# Designing an antibody Fv against the response regulator RpaA

The target is RpaA, an OmpR-family response regulator from the Patescibacteria group. Every structure and every binding outcome described here comes from a prediction model; nothing was measured at the bench.

Target sequence: MKKILIIEDDTILLSTLADNLTQAGFEIIKAEDGEKGLVSALDAKPDLILLDILLPKMDGITLLKKLRQDAWGKRVPVIILTNLNSPKDIAEAVEWAEEYLIKSEWKIEDVIGRVREKLKQ

The site poses a mixed chemical problem. One side is greasy: Pro87, Ile90 and Ala91 on a helix, with Tyr100 and Ile102 on a neighboring strand. The other side is crowded with charge: Glu105, Glu109, Asp110 and Glu117 are acidic, while Lys107, Arg114 and Arg116 are basic. A binder must cover the first with nonpolar side chains and answer the second with suitable partners.

The binder is an antibody Fv, a paired VH and VL, numbered sequentially along each chain.

Starting design: VH: EVQLVESGGGVVQPGRSLRLSCAASGFTIRYYPMHWVRQAPGRGLEWVAVIKGSSGEIHYVDSVKGRFTISRDNSKNTLYLQMNSLRAEDTAVYFCASDLTGIPHDNDYWGQGTLVTVSS VL: DIQMTQSPSSLSASVGDRVTITCRASQSINIFVNWYQQKPGKAPNLLIFAIIVLKSGVPSRFSGSGSGTEFTLTISSLQPEDFAAYYCLQTGSSPYTFGQGTRLEIK

Predicted complex (target, then binder):
Amino acid sequence: MKKILIIEDDTILLSTLADNLTQAGFEIIKAEDGEKGLVSALDAKPDLILLDILLPKMDGITLLKKLRQDAWGKRVPVIILTNLNSPKDIAEAVEWAEEYLIKSEWKIEDVIGRVREKLKQ
Amino acid sequence: EVQLVESGGGVVQPGRSLRLSCAASGFTIRYYPMHWVRQAPGRGLEWVAVIKGSSGEIHYVDSVKGRFTISRDNSKNTLYLQMNSLRAEDTAVYFCASDLTGIPHDNDYWGQGTLVTVSS
Amino acid sequence: DIQMTQSPSSLSASVGDRVTITCRASQSINIFVNWYQQKPGKAPNLLIFAIIVLKSGVPSRFSGSGSGTEFTLTISSLQPEDFAAYYCLQTGSSPYTFGQGTRLEIK
């Protein structure tokens, strides 16, 4: 069973994503802030990380840079799912993550489909 | 690997119909916006139509509304363009493409195109 | 509908030159502007998305800039393989619209 870590401070969205991905057959680890997110990533070593950038304690870009410094963490697939949509934020993020999904542009079913495809590889 | 392969182009008389297909492999078209883009010989690119991911929302350029129908068969992972009442100005190479926004930055895929020639 | 007016329509330049191509939008566009390169007989290739972001594998001599209604593609030091047509595309509003294209010829 593949493990997915979801790092998202919006508890409603976090629960919705977790429920949908659990029904899709994944084991879900939740984190509600960047500090817990980084610790959970390094401890649990999930198969994929779904990451918001706007997080309390440690923002998602800082988390991602620290993750990529770890030997395991430098290769784990990360999909960003966030409301931040400025060109500058996207430009900074794409050096470190597999994909950047703007929440308002993607239906949750399509996000789930992206995750399934990434993990079938 | 990802591949988009168009087929169904050819030479047809004005007023006739033609159906284009775009077979996709290496990804599931159901989750992505899928587009047709055309290019008349020696001319620039023109966006024609989109069918969006799971929503299935459809949009067309005005010049083809009422004549062209975009559709897909998700079980065959294939995109279609039904072109009715063809006109000479529809003569073009027709490309299928995925996700033209580019923001999921590894999802910009194009086929090599299929030529449609509408002439007497 | 948003019109994209691209200039120049054609351009001749030498290897090593700095080249700029401009698109003007008839309405303000927030983020959804892409630049494409197309070589003869081939499908377009994405160079830049979200105005400024280089697609993976695109040489760093390509850059994008702009905001609002004016957007620019720059090639900082032209190479022989850069002979191609270039197009901007807006995807902020349906129908999506390309600029008319710029044919870049190497002298």
């Amino acid at each position: 069973m593949k493990k997915i870590l979801i790092i998202e401070d919006d508890t409603i969205l976090l629960s919705t994503l977790a429920d949908n991905l659990t029904q899709a057959g994944f084991e879900i680890i939740k984190a509600e802030d960047g500090e817990k997110g980084l610790v959970s990533a390094l401890d649990a070593k999930p198969d994929l990380i779904l990451l918001d950038i706007l997080l309390p304690k440690m923002d998602g870009i800082t988390l991602l840079k620290k993750l990529r410094q770890d030997a395991w963490g430098k290769r784990v697939p990360v999909i960003i799912l966030t409301n931040l949509n400025s060109p500058k934020d996207i430009a900074e993020a794409v050096e470190w993550a597999e994909e950047y999904l703007i929440k308002s542009e993607w239906k949750i079913e399509d996000v789930i489909g992206r995750v399934r495809e990434k993990l079938k590889q | 690997e990802v591949q988009l392969v168009e087929s169904g182009g050819g030479v047809v008389q004005p007023g006739r119909s033609l159906r284009l297909s775009c077979a996709a492999s290496g990804f599931t078209i159901r989750y992505y916006p899928m587009h047709w883009v055309r290019q008349a010989p020696g001319r620039g690119l023109e966006w024609v139509a989109v069918i969006k991911g799971s929503s299935g929302e459809i949009h067309y350029v005005d010049s083809v509304k009422g004549r062209f129908t975009i559709s897909r068969d998700n079980s065959k992972n294939t995109l279609y363009l039904q072109m009715n009442s063809l006109r000479a100005e529809d003569t073009a190479v027709y490309f299928c493409a995925s996700d033209l926004t580019g923001i999921p930055h590894d999802n910009d895929y194009w086929g090599q195109g299929t030529l449609v020639t509408v002439s007497s | 509908d948003i019109q994209m007016t691209q200039s120049p329509s054609s351009l001749s330049a030498s290897v090593g030159d700095r080249v700029t191509i401009t698109c003007r939008a008839s309405q303000s566009i927030n983020i959804f502007v892409n630049w494409y390169q197309q070589k003869p007989g081939k499908a377009p290739n994405l160079l830049i998305f979200a105005i400024i972001v280089l697609k993976s594998g695109v040489p760093s001599r390509f850059s994008g800039s702009g905001s609002g209604t004016e957007f620019t593609l720059t090639i900082s030091s032209l190479q022989p393989e850069d002979f191609a047509a270039y197009y901007c595309l807006q995807t902020g509003s349906s129908p999506y619209t390309f600029g008319q294209g710029t044919r870049l010829e190497i002298k």

In its modelled complex, VL Ile31, Ile52 and Val53 cover the greasy helix, and VH CDR-H3 reaches the strand. VH CDR-H1 and CDR-H2 face the charged helix. Each variant below is built on the parent, meaning the best design so far.

## 1. VH G53D and S55P

Both substitutions sit in CDR-H2. In the parent, Gly53 lies at the edge of contact with target Asp110, and Ser55 only grazes Lys107. The variant ranks far worse, so the parent stays. The model finds no reliable placement for it, leaving no new contacts to read. A likely contributor is repulsion between the new Asp53 and Asp110, both acidic.

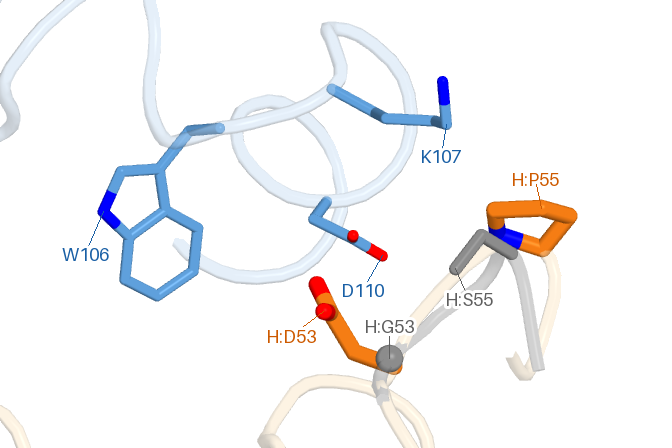
Close-up of VH G53D and S55P laid onto the earlier design's pose, old side chains gray, new ones orange, and target residues Trp106, Lys107 and Asp110 blue. These views use one predicted model apiece and draw its polar contacts as dashes; the description keeps to bonds found in a majority of the models.

## 2. VH P104Q and VL A50W

VH Pro104, in CDR-H3, rests against target Leu101 and Trp106. VL Ala50, in CDR-L2, has slight contact with Pro87 and Ile90. The pair is strongly disfavored by the calculation, and the parent is kept. Neither new residue gets a trustworthy position. Trp is much larger than Ala, so crowding near the helix is one plausible cause.

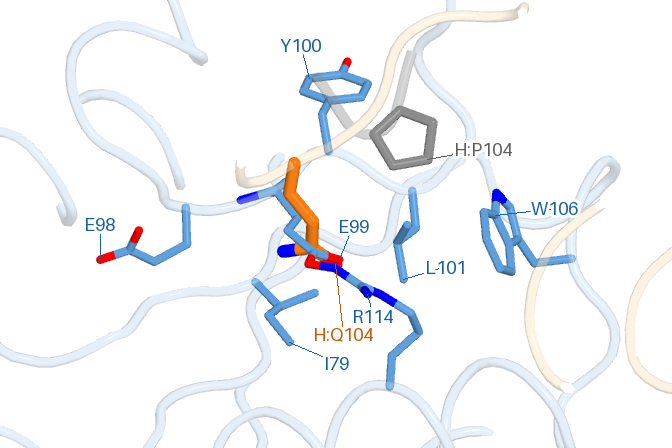
Close-up of VH P104Q laid onto the earlier design's pose, with target residues including Glu99, Leu101, Trp106 and Arg114.

## 3. VH Y31M, Y32Q and D106S, with VL I52L

In CDR-H1, Tyr31 lies against target Asp110 and Gly113, while Tyr32 covers Arg114 and hydrogen-bonds to Glu117. CDR-H3 Asp106 is marginal, near Glu98. VL Ile52 covers Pro87, Lys88 and Ala91. This variant is a far poorer predicted binder and is dropped, with no dependable interface to describe. Losing two aromatic rings from CDR-H1 may matter, but four simultaneous changes prevent any firm assignment.

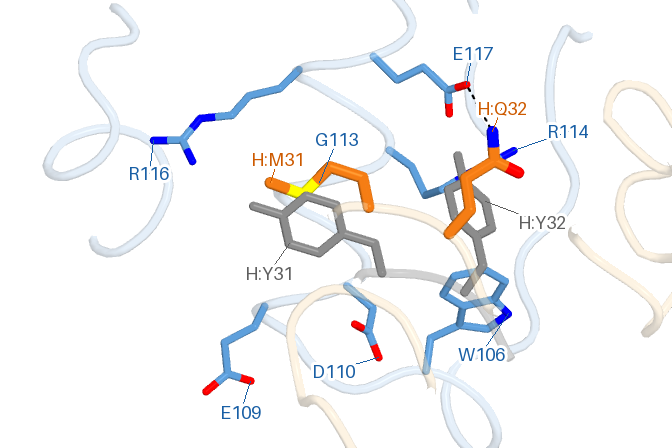
Close-up of VH Y31M and Y32Q, with target residues including Asp110, Gly113, Arg114 and Glu117.

## 4. VH F27Y, T28D and R30S, with VL V53S

The three VH substitutions fall in CDR-H1. Thr28 hydrogen-bonds to target Glu117 through both backbone and side chain; Phe27 brushes the same residue, and Arg30 sits at the margin near Asp110. VL Val53 covers Ile90 and Ala91. The result is a large predicted loss, and the parent is unchanged. The new contacts cannot be resolved. Asp28 would bring negative charge toward Glu117, a probable source of repulsion.

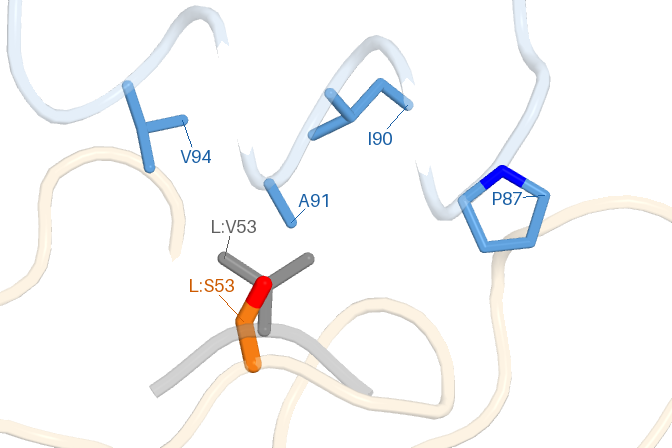
Close-up of VL V53S, with target residues Pro87, Ile90, Ala91 and Val94.

## 5. VH Y31Q, S54V and D99T, with VL A50Q

Tyr31 again gives up its place against target Asp110 and Gly113. CDR-H2 Ser54 touches Glu109 and hydrogen-bonds to Asp110 through backbone and side chain. CDR-H3 Asp99 is peripheral to Trp106, as VL Ala50 is to Pro87 and Ile90. The variant is expected to be a much weaker binder, and the parent holds. No interface is predicted with confidence. Val54 cannot replace the serine side chain's hydrogen bond, which may contribute.

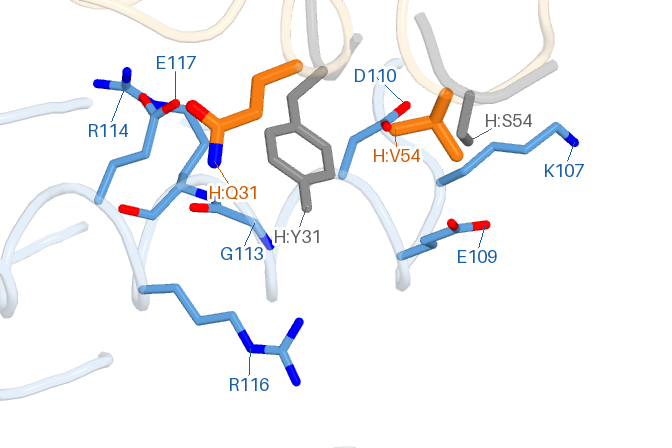
Close-up of VH Y31Q and S54V laid onto the earlier design's pose, with target residues including Glu109, Asp110, Gly113 and Arg114.

## 6. VL A50H and I52L

Both positions are in CDR-L2, facing the greasy helix: Ala50 lightly at target Pro87 and Ile90, Ile52 more fully at Pro87, Lys88 and Ala91. The calculation ranks this variant far worse, and neither substitution is retained. Its placement is too uncertain to list contacts. Leu is as nonpolar as Ile, so the loss of grease cannot explain the drop; the larger, more polar His50 is a possible culprit.

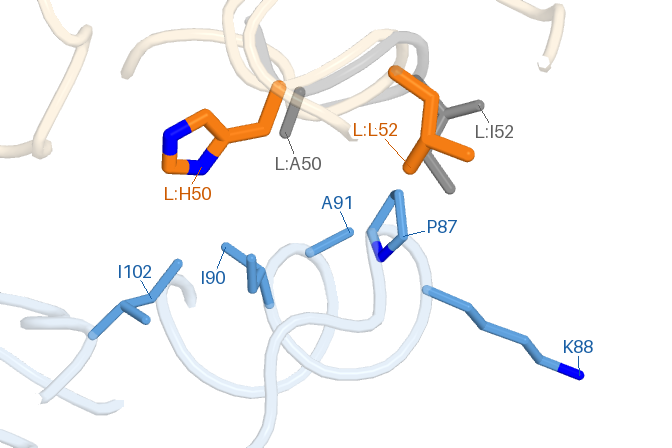
Close-up of VL A50H and I52L, with target residues Pro87, Lys88, Ile90, Ala91 and Ile102.

## 7. VH Y31G and S55G, with VL I31L and I51T

VH Tyr31 covers target Asp110 and Gly113, and VH Ser55 skims Lys107. On the light chain, CDR-L1 Ile31 fits against Asn85, Pro87 and Ile90, while CDR-L2 Ile51 is only just in reach of Pro87. Together the four changes bring a steep predicted loss, and the parent remains. The new arrangement is unresolved. Gly31 has no side chain to cover the helix, which could account for part of the fall.

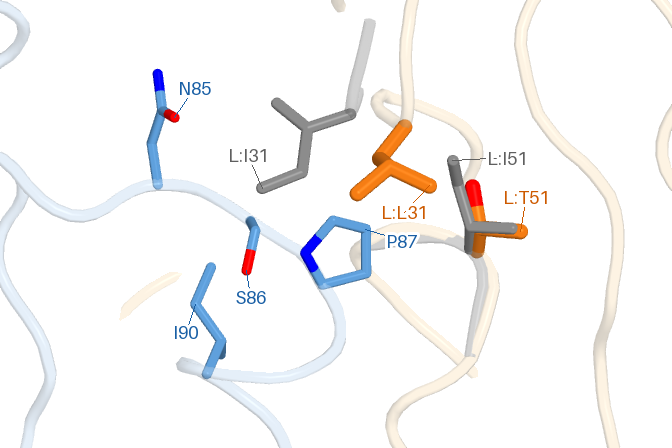
Close-up of VL I31L and I51T laid onto the earlier design's pose, with target residues Asn85, Ser86, Pro87 and Ile90.

## 8. VH Y32N and G53Y, with VL I52L and V53N

VH Tyr32 covers target Arg114 and hydrogen-bonds to Glu117; VH Gly53 is a minor neighbor of Asp110. VL Ile52 and Val53 together cover Pro87, Lys88, Ile90 and Ala91. Predicted binding falls sharply, so the parent is not replaced. The variant's contacts remain undefined. Polar Asn53 is a poor match for Ile90 and Ala91, though its share of the loss cannot be separated.

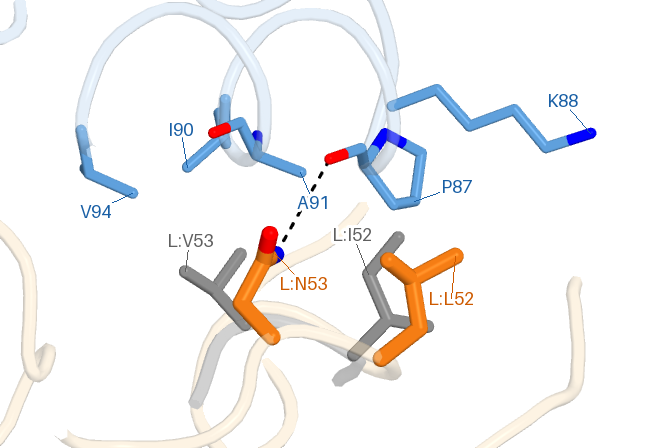
Close-up of VL I52L and V53N, with target residues Pro87, Lys88, Ile90, Ala91 and Val94.

## 9. VH D106G and VL I51S

These are two peripheral positions: VH Asp106, in CDR-H3, lies near target Glu98, and VL Ile51, in CDR-L2, lies near Pro87. Even so, the variant ranks far worse and is set aside. The model does not settle on an interface. Such slight contacts in the parent do not explain so large a drop.

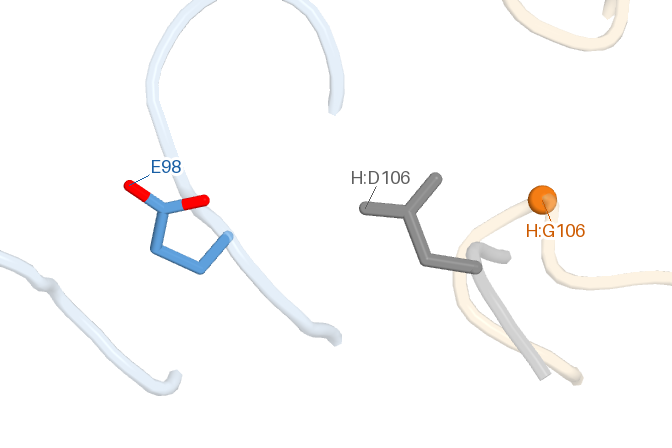
Close-up of VH D106G laid onto the earlier design's pose, with target residue Glu98.

## 10. VH Y31L and VL I52P

VH Tyr31 makes its usual contact with target Asp110 and Gly113, and VL Ile52 covers Pro87, Lys88 and Ala91. With Leu and Pro in their places, the design is heavily disfavored by the calculation, and the parent carries on. No new contacts can be assigned reliably. Proline's rigid ring may disturb CDR-L2, but the paired change at Tyr31 leaves this open.

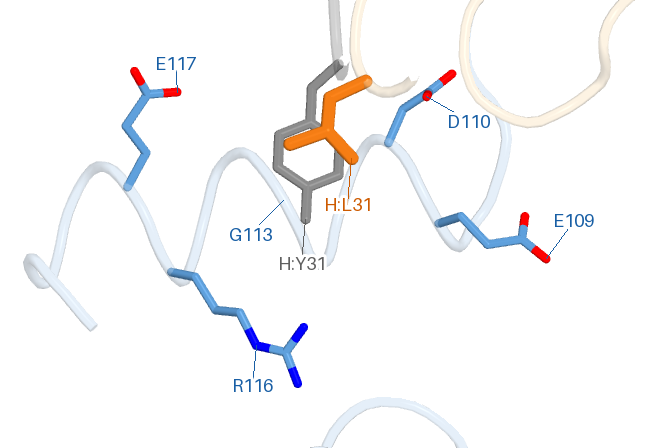
Close-up of VH Y31L, with target residues Glu109, Asp110, Gly113, Arg116 and Glu117.

## 11. VL I51W and V53D

Both substitutions are in CDR-L2. Ile51 has a passing contact with target Pro87, whereas Val53 sits squarely on Ile90 and Ala91. The variant is a far poorer predicted binder, and neither change is kept. Its position on the target is left uncertain. A charged Asp53 facing nonpolar Ile90 and Ala91 is a likely liability.

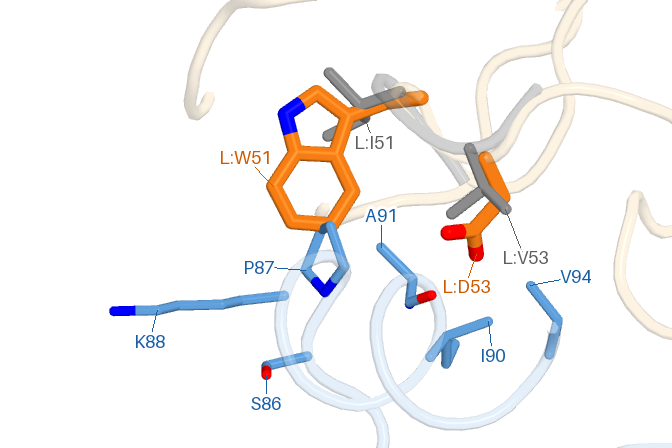
Close-up of VL I51W and V53D laid onto the earlier design's pose, with target residues including Pro87, Ile90 and Ala91.

## 12. VH T28H, S54N and N107Q, with VL V53D

VH Thr28 hydrogen-bonds to target Glu117, and VH Ser54 to Asp110 while also touching Glu109. CDR-H3 Asn107 is a light neighbor of Glu99 and Arg114. VL Val53 covers Ile90 and Ala91. A large predicted loss follows, and the parent stands. There is no trusted set of replacement contacts. Asp53 again places charge against a greasy patch, which may hurt, but the three VH changes could also contribute.

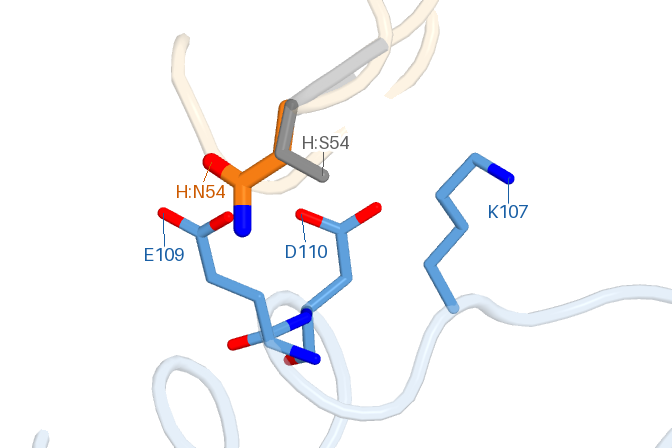
Close-up of VH S54N laid onto the earlier design's pose, with target residues Lys107, Glu109 and Asp110.

## 13. VH R30L and VL I31W

VH Arg30, in CDR-H1, approaches target Asp110 without firm contact. VL Ile31, in CDR-L1, fits against Asn85, Pro87 and Ile90. This variant ranks far below the parent, which is retained. The model cannot place it convincingly. Leu30 removes a positive charge from an acidic neighborhood, one reasonable cause alongside the bulk of Trp31.

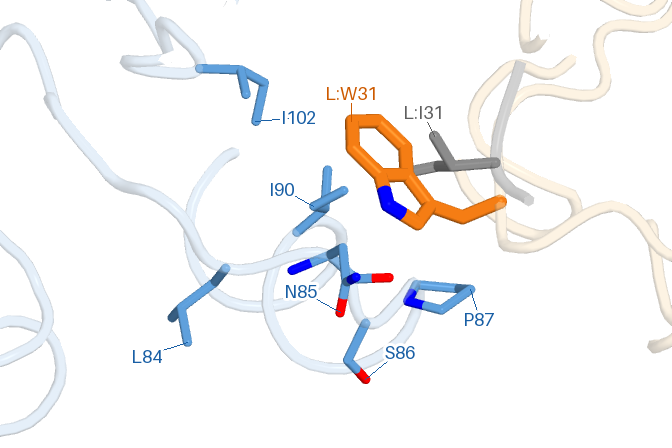
Close-up of VL I31W, with target residues including Asn85, Pro87, Ile90 and Ile102.

## 14. VH Y31D and Y32F

The two CDR-H1 tyrosines change together: Tyr31 lies on target Asp110 and Gly113, and Tyr32 covers Arg114 and hydrogen-bonds to Glu117. The variant ranks worse, a plain loss, and the parent stays. This time the contacts are visible. Asp31 touches Gly113 and Glu117, with a backbone hydrogen bond to Arg114; Phe32 keeps Arg114 and touches Glu117, without the hydrogen bond. VH Glu57 gains a salt bridge with Lys107, but VH Ser54 loses its side-chain hydrogen bond to Asp110. The acidic Asp31 close to Glu117 probably costs binding.

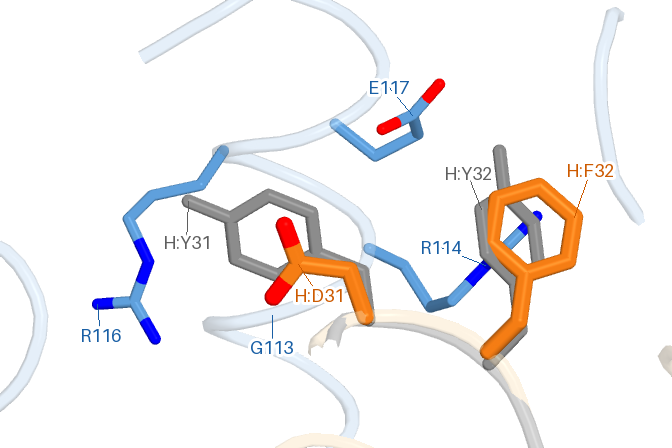
Close-up of VH Y31D and Y32F, with the old binder laid onto the new pose and target residues Gly113, Arg114, Arg116 and Glu117.

## 15. VH D99E and G102P

Both positions are in CDR-H3. Asp99 lies at the fringe of target Trp106, and Gly102 has no steady target contact. The variant is a better predicted binder, a plain gain, and becomes the new parent with both substitutions. VH Glu99 now forms a salt bridge with target Arg114, although it also sits near target Glu99. Pro102 still makes no steady contact. Elsewhere, VH Ser55 takes up hydrogen bonds to Asp110 as Ser54 loses its side-chain one, and VH Pro104 leaves Leu101 and Trp106. The longer acidic side chain reaching Arg114 plausibly helps, but Pro102's share is unknown.

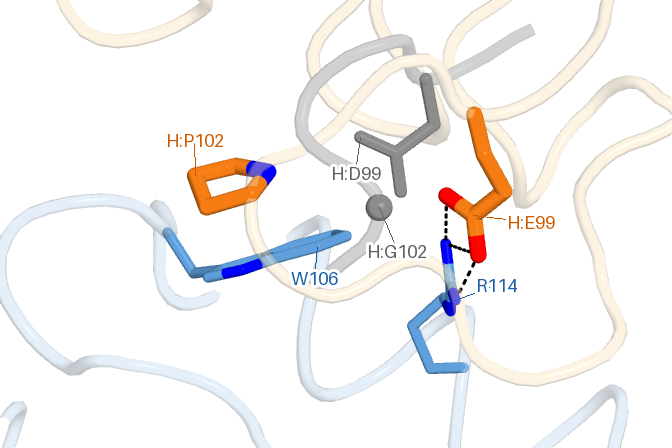
Close-up of VH D99E and G102P, with target residues Trp106 and Arg114.

## 16. VH S55E and I103V, with VL F32Y and S94Y

In the new parent, VH Ser55 hydrogen-bonds to target Asp110, and VH Ile103, in CDR-H3, covers Ile90, Tyr100 and Ile102. VL Phe32, in CDR-L1, rests on Glu105; VL Ser94, in CDR-L3, has no steady contact. The calculation favors the variant, another plain gain, and all four substitutions are carried forward. VH Glu55 forms a salt bridge with Lys107, replacing the one from VH Glu57. Val103 keeps all three nonpolar contacts, VL Tyr32 hydrogen-bonds to Glu105, and Tyr94 remains without steady contact. Opposite charges at Glu55 and Lys107 offer a sensible partial explanation, though the four effects are not isolated.

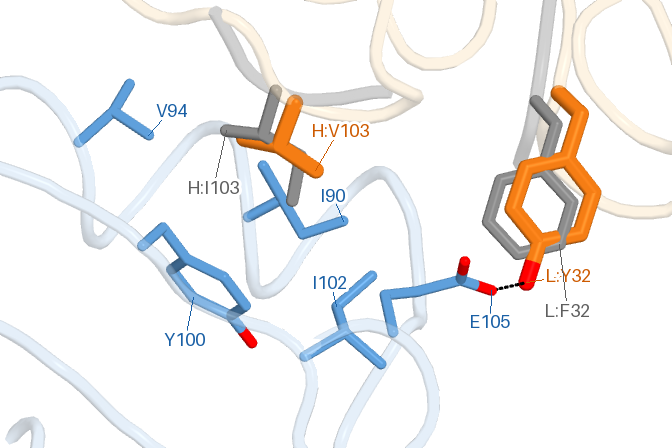
Close-up of VH I103V and VL F32Y, with target residues Ile90, Val94, Tyr100, Ile102 and Glu105.

## The final design

The last variant is the overall best, and it ranks far better than the starting design. It carries VH S55E, D99E, G102P and I103V, with VL F32Y and S94Y.

Final design: VH: EVQLVESGGGVVQPGRSLRLSCAASGFTIRYYPMHWVRQAPGRGLEWVAVIKGSEGEIHYVDSVKGRFTISRDNSKNTLYLQMNSLRAEDTAVYFCASELTPVPHDNDYWGQGTLVTVSS VL: DIQMTQSPSSLSASVGDRVTITCRASQSINIYVNWYQQKPGKAPNLLIFAIIVLKSGVPSRFSGSGSGTEFTLTISSLQPEDFAAYYCLQTGSYPYTFGQGTRLEIK

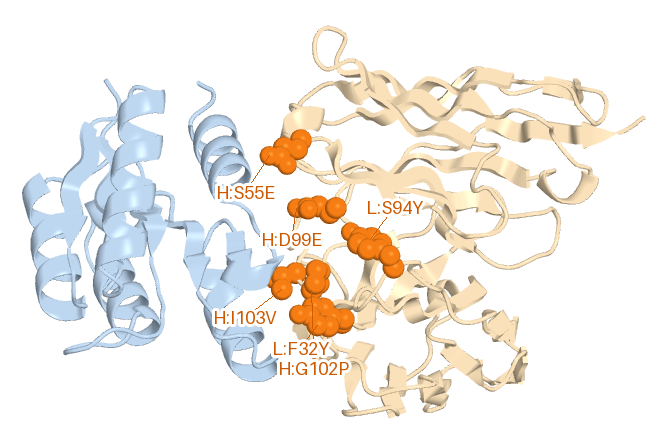
The whole final complex, target pale blue and binder pale orange, with side chains that differ from the start shown as orange spheres.

## What this target wants from a binder

The predictions favor nonpolar side chains over the greasy patch: VL Ile31, Ile52 and Val53, and VH Val103. At VL 53, Ser, Asn and Asp all appear only in losing variants, so polar or charged residues look risky there. VL 50 seems best left small, since Trp, Gln and His all accompany large losses.

On the charged side, the predictions favor acids that meet basic residues: VH Glu55 with Lys107 and VH Glu99 with Arg114. Acids aimed at acidic residues fare poorly, as with Asp28 and Asp31 near Glu117. VH Arg30, which pairs with Glu109 in the final model, is best kept basic.

VH Tyr31 and Tyr32 deserve protection. Every replacement tried at either position ranks worse, though always beside other changes. VH Thr28 and Ser54 supply hydrogen bonds to the acidic helix and also look worth keeping, as does the untouched VH His105, which bonds to the backbone of Val94 and Ala97. At VL 32, an aromatic ring with a hydroxyl suits Glu105.

Most of these lessons come from combined substitutions, so they are leanings rather than proofs. Single changes at VH 55, VH 99 and VL 32 would show which of them carry the predicted gain.